# Nanobody design against a ribonuclease P protein

The target is the protein component of ribonuclease P from Leptonema illini.

Target sequence: MSEYKEHVLTDRREFARLFRTGIRKSTRNVQLIFVPGKPEELRFAVCVSVRFGNSVKRNRLKRIFRAALMPYLLRIQKGWVIAVLPTGKTEGLTSTIVAEQLEDLLRSRGMLGGAHG

Starting nanobody, numbered sequentially along the chain: QVQLVESGGGPVEAGGSLRLSCAASGRTSDIYAMAWFRQAPGKEREFLSVLSRDAGSPSIADSVKGRFTMSRDPAKITVYLQMNGLKPEDTAVYYCAAMLFDTDFDLREPNRYLDWGQGTQVTVSS

Here is the predicted structure of the unmutated complex.
């Protein structure tokens, strides 16, 4: 998880810009919001709306989305600030299902690196 | 967006008490957590307390534990900071902040908050 922490979004101005002006793309269960960031960095946030239920349900969603994102931390091109959010219905959702949809979003936007990924 | 308005600051003598309020408006149903910070002249913003939807009780900074307490009006999106035993060192602008998502963020870090009130001045005289 130290690799994960290195990529956690910490800059308030970048966080504000992401949600104010970021490009939003969604699949059935995954929303990706993204904006260009510092060329040498990849920064992200996993964000779960309170509408998805109580703390148990939301913590499960955070775990699922973190697990889905982890394989991509070295594969997503540097220079991006992104947020990854659950959307739609979450019944039966697993990290495998989320990762598949996340990969589709990332590839469709040209955000995955070549040989490293 | 959430608009936050602090109130209840002002001058107070050392040893006295104040109760600060932070009223939220706008998309308040999205609020995951609300927090209090303060900033003394020439210093960084200091974490004081936070209450999230998931916590059974507020988290309070060690520096003010036992003197400050945080509470919420369950019928309104309003949080309070009760400040007792005030000292001249407590002189600062006090800020309310809100987090609109359940995230991996450390809720004690001011850089993780996008929605802030204007602040209310507390001045403690000796």
């Amino acid at each position: 998880m130290s690799e994960y922490k290195e990529h956690v979004l910490t800059d308030r101005r970048e966080f504000a810009r992401l949600f104010r002006t970021g490009i939003r793309k969604s699949t059935r269960n995954v929303q990706l919001i993204f904006v260009p960031g510092k060329p040498e960095e990849l920064r992200f946030a996993v964000c779960v709306s309170v509408r998805f239920g109580n703390s148990v349900k939301r913590n499960r969603l955070k775990r699922i989305f973190r697990a889905a994102l982890m394989p991509y931390l070295l594969r997503i091109q540097k220079g991006w600030v992104i947020a990854v959010l659950p959307t739609g219905k979450t019944e039966g959702l697993t990290s495998t299902i989320v990762a598949e949809q996340l990969e589709d979003l990332l590839r469709s936007r040209g955000m995955l690196g070549g040989a490293h990924g | 967006q959430v608009q936050l308005v602090e109130s209840g600051g002002g001058p107070v003598e050392a040893g006295g008490s104040l109760r600060l309020s932070c009223a939220a408006s706008g998309r308040t149903s999205d609020i995951y957590a609300m927090a209090w910070f303060r900033q003394a002249p020439g210093k960084e913003r200091e974490f004081l307390s936070v209450l999230s939807r998931d916590a059974g009780s507020p988290s309070i900074a060690d520096s003010v534990k036992g003197r400050f307490t945080m509470s919420r009006d369950p019928a309104k999106i309003t949080v309070y900071l009760q400040m007792n035993g005030l000292k001249p060192e407590d002189t600062a602008v006090y800020y309310c902040a809100a987090m609109l998502f359940d995230t991996d963020f450390d809720l004690r870090e001011p850089n993780r908050y996008l929605d802030w009130g204007q602040g209310t001045q507390v001045t403690v005289s000796s």

Every structure and outcome here is a computational prediction, and none is a laboratory measurement.

## 1. N111->G

What happens if N111, in the binder's CDR3, loses its side chain?

Result: The mutant ranks about level with the starting design, which remains the reference. N111 only grazes target T10 and R12, and glycine grazes R12 and F15, so there seems little to lose. Binder L114 gains packing on target F19, while the backbone of binder Y113 loses a hydrogen bond to target R12.

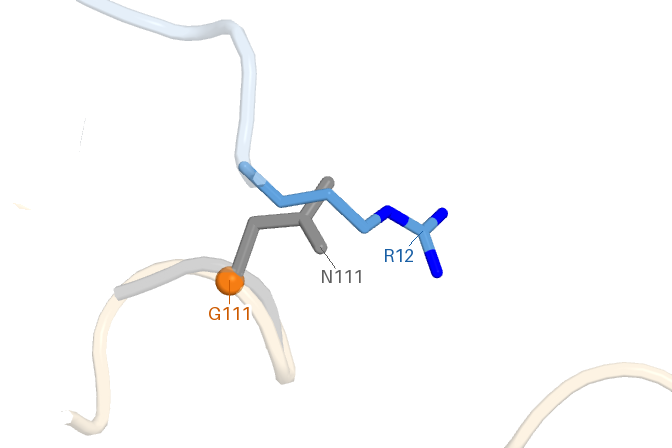
N111->G near target R12, with the old binder laid onto the new pose; close-ups show old side chains in gray, new ones in orange and target residues in blue. In every panel, a dashed line is a polar contact in that particular model; only those that persist from model to model count as bonds in the text.

## 2. D54->P

Can proline stand in for this CDR2 aspartate?

Result: The mutant ranks far worse and is discarded. D54 rests against target S55 and forms a salt bridge with R58, both helix residues. With proline, no reliable binding pose emerges. The missing negative charge is a likely cause, and proline may also constrain the loop.

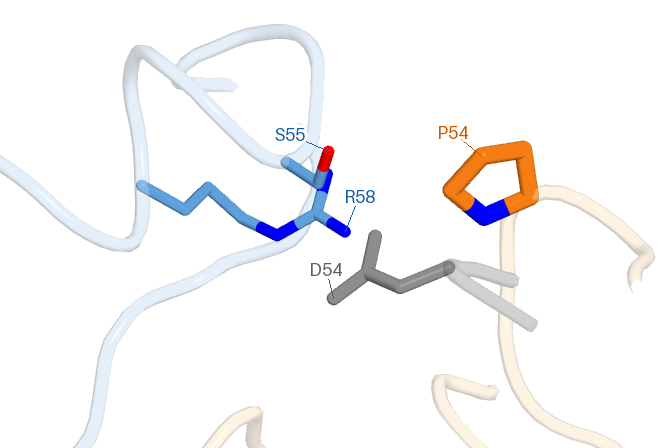
D54->P beside target S55 and R58, with the mutant laid onto the earlier pose.

## 3. F101->Y

What does an added hydroxyl do to this CDR3 ring?

Result: The replacement is predicted to boost binding, and the mutant becomes the reference. Tyrosine lies against the same target residues as phenylalanine, F19, C47 and L85, a largely nonpolar patch suited to an aromatic ring. Binder F105 loses contact with target V8. These contacts do not explain the gain.

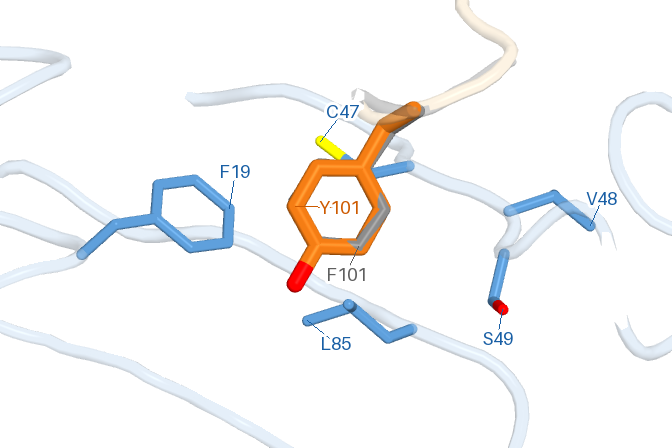
F101->Y among target F19, C47, V48, S49 and L85.

## 4. T103->W

How does a large aromatic side chain fare at position 103 of CDR3?

Result: It is predicted to diminish binding sharply, so threonine stays. T103 sits against target C47 while its backbone hydrogen-bonds to target K62. Tryptophan keeps C47 and reaches target F15, F19 and A45, but the hydrogen bond disappears. Its bulk may displace the loop, a cost that extra nonpolar contact does not repay.

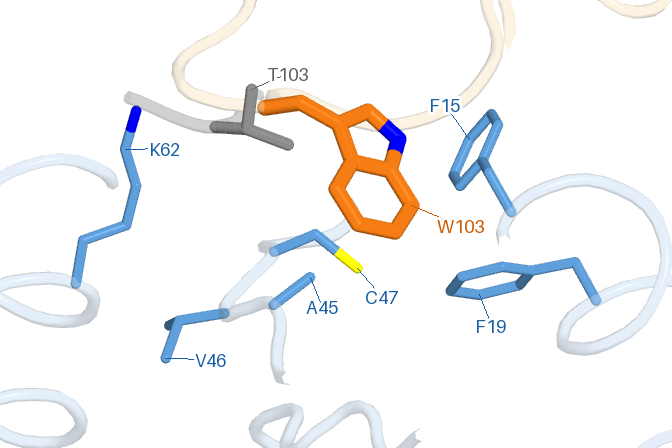
T103->W with target F15, F19, A45, C47 and K62.

## 5. D54->K

What if the charge at CDR2 position 54 is reversed?

Result: This mutant ranks far below the reference and is dropped. The contact with target S55 and the salt bridge to R58 vanish, and the lysine puts a positive charge near target K62. Together with the proline result, this suggests that the basic helix calls for an acidic partner.

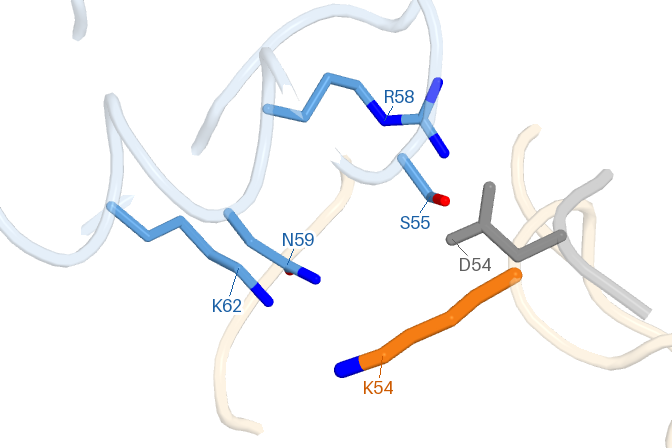
D54->K near target S55, R58, N59 and K62.

## 6. T103->R

Does a long, flexible, charged side chain suit position 103?

Result: Arginine ranks far worse and is not kept. It touches target F15 and C47 and hydrogen-bonds to the backbone of target L9, while its own backbone bonds to target R66 instead of K62. Binder D104 gains packing on target K62, but binder D102 and F105 stop packing on target R58 and F15, respectively, and binder R112 loses its bond to L9. As with tryptophan, a large residue seems to disturb the loop's fit.

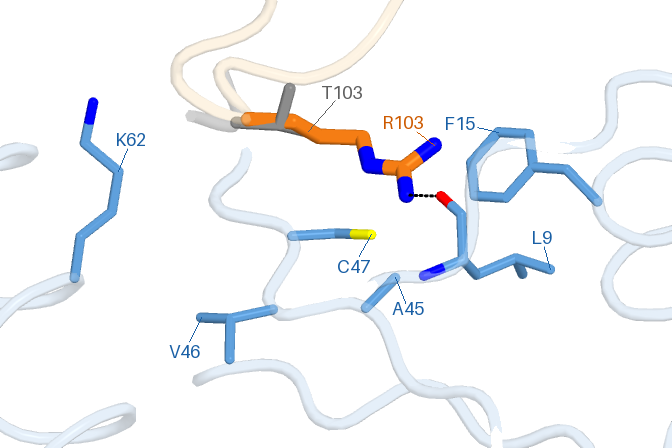
T103->R with target L9, F15, C47 and K62.

## 7. Y113->S

Can this CDR3 tyrosine shrink to serine?

Result: The mutant ranks worse, and the reference stands. Y113 merely brushes target R12, and serine has no lasting contact. The losses fall elsewhere: binder D54 no longer packs on target S55, nor binder D102 on target K62, and binder R112 loses its hydrogen bond to target L9. The ring may help by supporting the shape of CDR3.

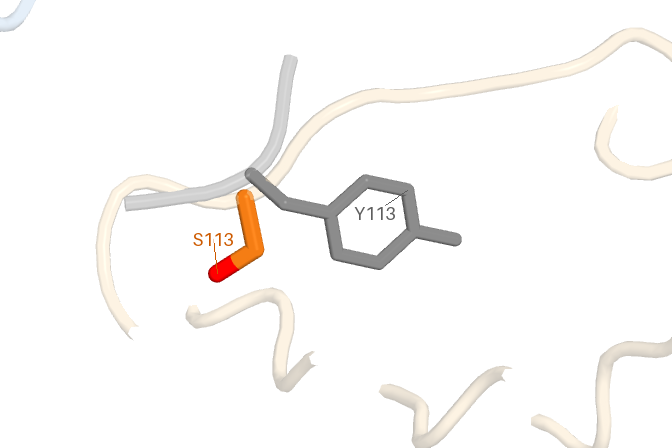
Y113->S, with the old binder laid onto the new pose and no target residue near enough to draw.

## 8. D102->N

What follows when this CDR3 aspartate becomes its neutral amide?

Result: Predicted binding is greatly diminished, so aspartate stays. D102 makes a backbone-to-backbone hydrogen bond with target V48 and salt bridges to target R58 and K62. Asparagine keeps the backbone bond and can hydrogen-bond to R58, but both salt bridges and the packing on K62 are gone. Since the side chains are almost the same shape, charge is the likely difference.

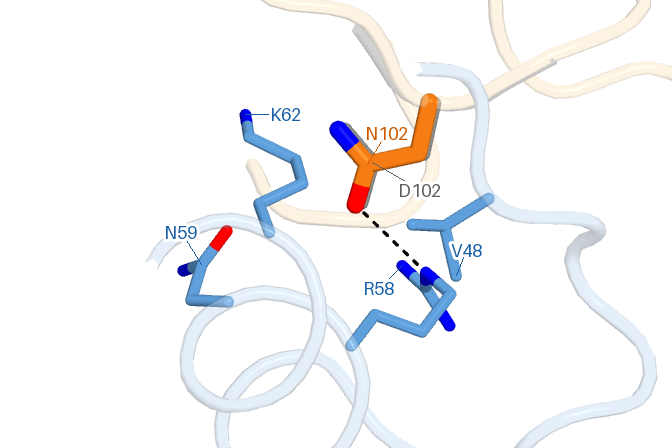
D102->N with target V48, R58, N59 and K62.

## 9. Y32->L

Can leucine do the job of tyrosine in CDR1?

Result: Leucine ranks worse and is set aside. Y32 lies against target V50, whereas leucine only skims V50 and R58, suggesting that the ring's reach matters. Binder F105 regains target V8 and binder N111 hydrogen-bonds to the backbone of target T10, but binder framework residue R45 comes near the like-charged target R12.

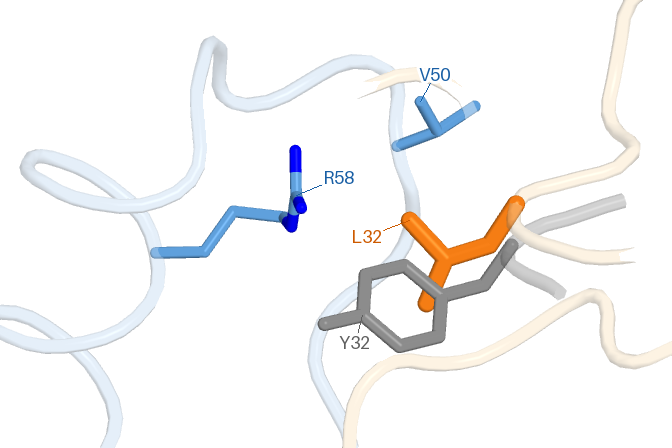
Y32->L beside target V50 and R58.

## 10. Y101->D/D102->E

What do two neighboring acidic replacements do in CDR3?

Result: The pair ranks far worse and is abandoned. In the reference, Y101 covers target F19, C47 and L85, and D102 bridges target R58 and K62. The mutant has no dependable pose. A carboxylate probably suits the nonpolar patch poorly, and the longer glutamate may misplace its charge, but their effects cannot be separated.

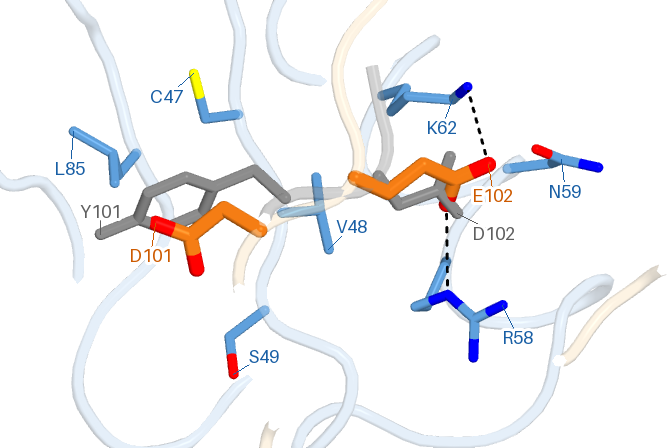
Y101->D/D102->E with target C47, V48, R58, K62 and L85.

## 11. S29->G/F105->T

How does the binder respond to smaller residues in both CDR1 and CDR3?

Result: Predicted binding is essentially unchanged, and the reference is retained. Serine and glycine at 29 both just brush target V50. F105 rests on target F15 and A45, while threonine makes no persistent contact. Binder R112 moves its packing from target T10 to F15, and binder W116 settles against target R12, which may compensate. Binder R45 again approaches R12.

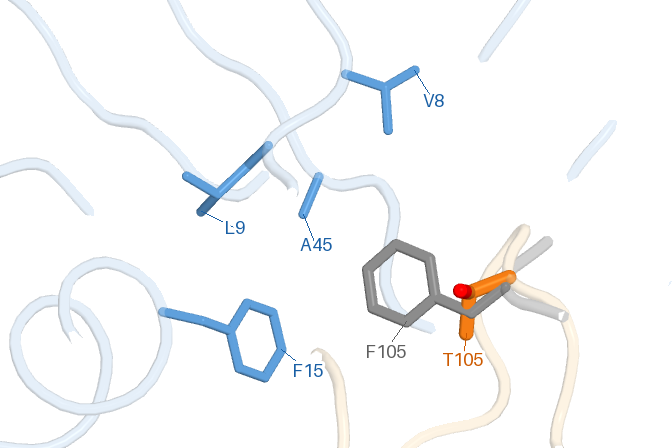
F105->T near target V8, L9, F15 and A45.

## 12. D104->K/R112->M

What if one CDR3 charge is reversed and another removed?

Result: Together they are predicted to diminish binding severely, and neither is kept. In the reference, D104 forms salt bridges with target K62 and R66, while R112 touches target T10 and hydrogen-bonds to the backbone of L9. No convincing pose is found for the mutant. Lysine facing two positive residues is a plausible cause, though this pair cannot establish it.

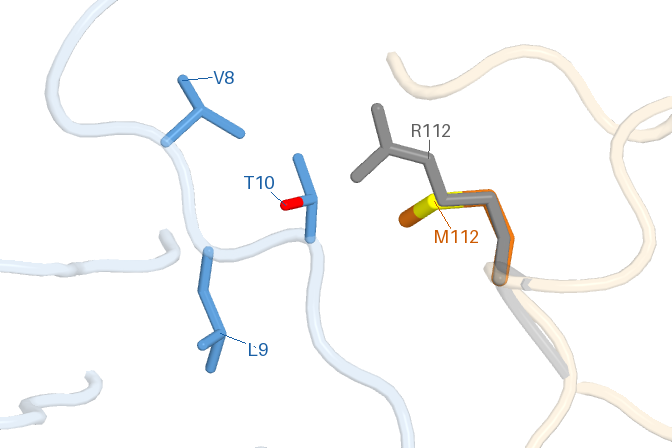
R112->M near target V8, L9 and T10, with the mutant laid onto the earlier pose.

## 13. Y101->T

Is a small hydroxyl-bearing residue enough at CDR3 position 101?

Result: Threonine ranks far worse, so tyrosine stays. Y101 spans target F19, C47 and L85, but with threonine the complex has no trustworthy pose. Only phenylalanine and tyrosine have sustained a pose here, which points to the aromatic ring as an anchor.

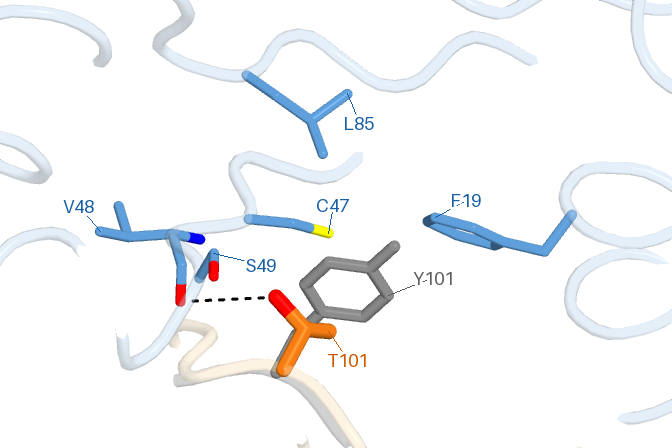
Y101->T among target F19, C47, V48, S49 and L85.

## 14. L114->N

What does a polar residue of similar size do late in CDR3?

Result: The replacement is predicted to diminish binding and is left behind. L114 lies against target F15 and A16, and asparagine retains only F15. Binder D104 gains packing on target R66, and binder N111 a hydrogen bond to the backbone of target T10. Still, an amide is probably a poorer match than leucine for this hydrophobic helix face.

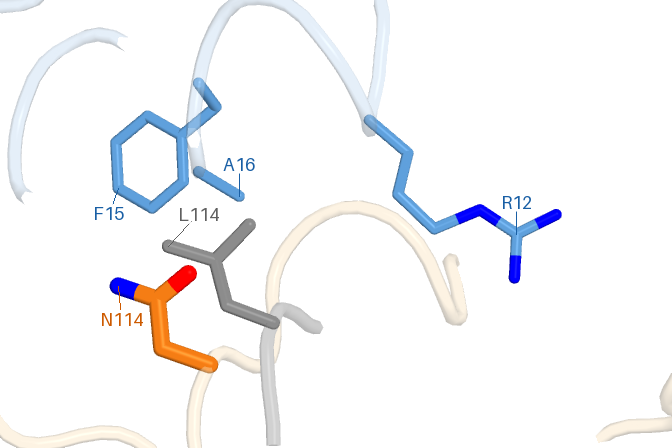
L114->N beside target R12, F15 and A16.

## 15. F105->M

Can a flexible nonpolar chain replace the ring at CDR3 position 105?

Result: The mutant ranks about the same, so the reference does not change. Methionine keeps target F15 but gives up A45. Binder M99 now also touches F15, and binder T103 hydrogen-bonds to the backbone of target V46. As in the mutant carrying threonine here, other residues seem able to make up for the ring.

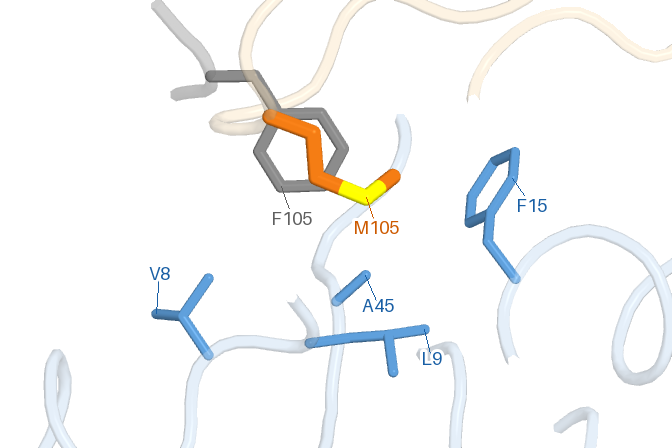
F105->M near target V8, L9, F15 and A45.

## 16. R112->A

What happens when this CDR3 arginine is trimmed to alanine?

Result: The mutant ranks better and takes over as the reference. Arginine's hydrogen bond to the backbone of target L9 and its packing on T10 are lost, and alanine only grazes target F15. However, binder M99 gains packing on F15 and binder F105 on L9, even as binder R45 nears target R12. Removing a bulky positive residue may let the loop settle better against this basic target.

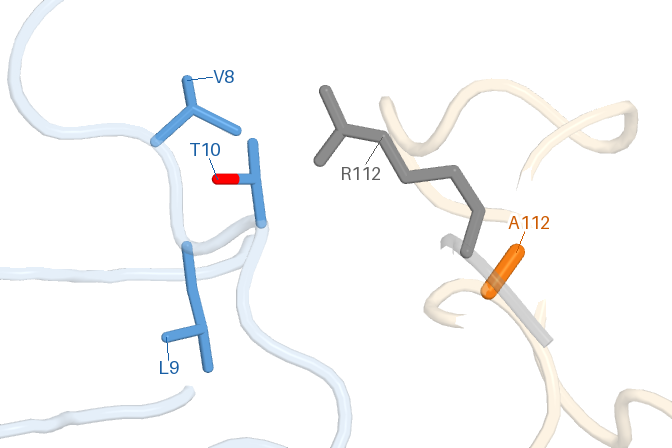
R112->A near target V8, L9 and T10.

## 17. L100->P/N111->G

How do a proline and a glycine fare together in CDR3?

Result: The pair is predicted to boost binding, and both replacements are carried forward. L100 has no lasting target contact, while proline lightly touches target S49 and V50. In the current reference, N111 packs on target T10 and R12 and hydrogen-bonds to the backbone of T10, whereas glycine only skims T10, D11, R12 and F15.

These contacts do not explain the gain, which may come from loop shape. N111->G alone was neutral, but in an earlier background, so neither replacement can take sole credit.

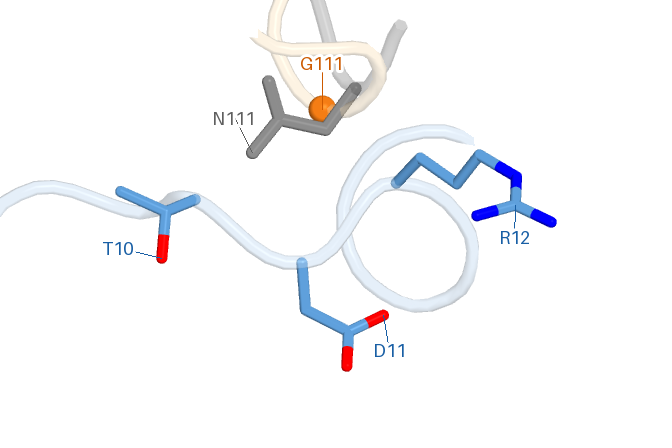
N111->G near target T10, D11 and R12.

## What this target wants

The best design carries L100->P/F101->Y/N111->G/R112->A. It ranks far better than the starting nanobody, and its interface is predicted with confidence.

Final sequence: QVQLVESGGGPVEAGGSLRLSCAASGRTSDIYAMAWFRQAPGKEREFLSVLSRDAGSPSIADSVKGRFTMSRDPAKITVYLQMNGLKPEDTAVYYCAAMPYDTDFDLREPGAYLDWGQGTQVTVSS

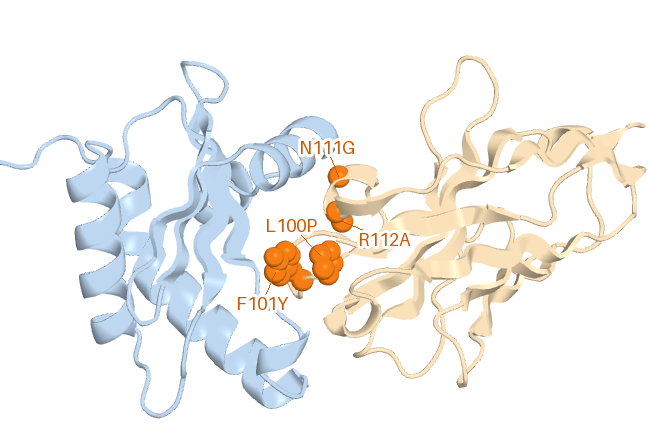
The final complex, with the target pale blue, the binder pale orange and side chains that differ from the start as orange spheres.

The predictions favor acidic binder residues facing the target's basic helix: D54 pairs with target R58, and D102 with R58 and K62. Binder D104 pairs with target R66, although its only replacement came with a second change.

They also favor an aromatic ring at binder position 101, preferably tyrosine, over target F19, C47 and L85, with a compact threonine at 103. Binder Y32 against target V50 and hydrophobic L114 against target F15 are worth keeping, as is Y113 despite its scant contact. Position 105 is more tolerant. Alanine is preferred to arginine at 112, and P100 with G111 is favored as a pair.

The changes that the predictions disfavor most are removing or reversing the negative charges, losing the ring at 101 and putting a large side chain at 103. Added contacts alone are a poor guide: tryptophan at 103 touches more of the target yet ranks far worse, while alanine at 112 touches less and ranks better.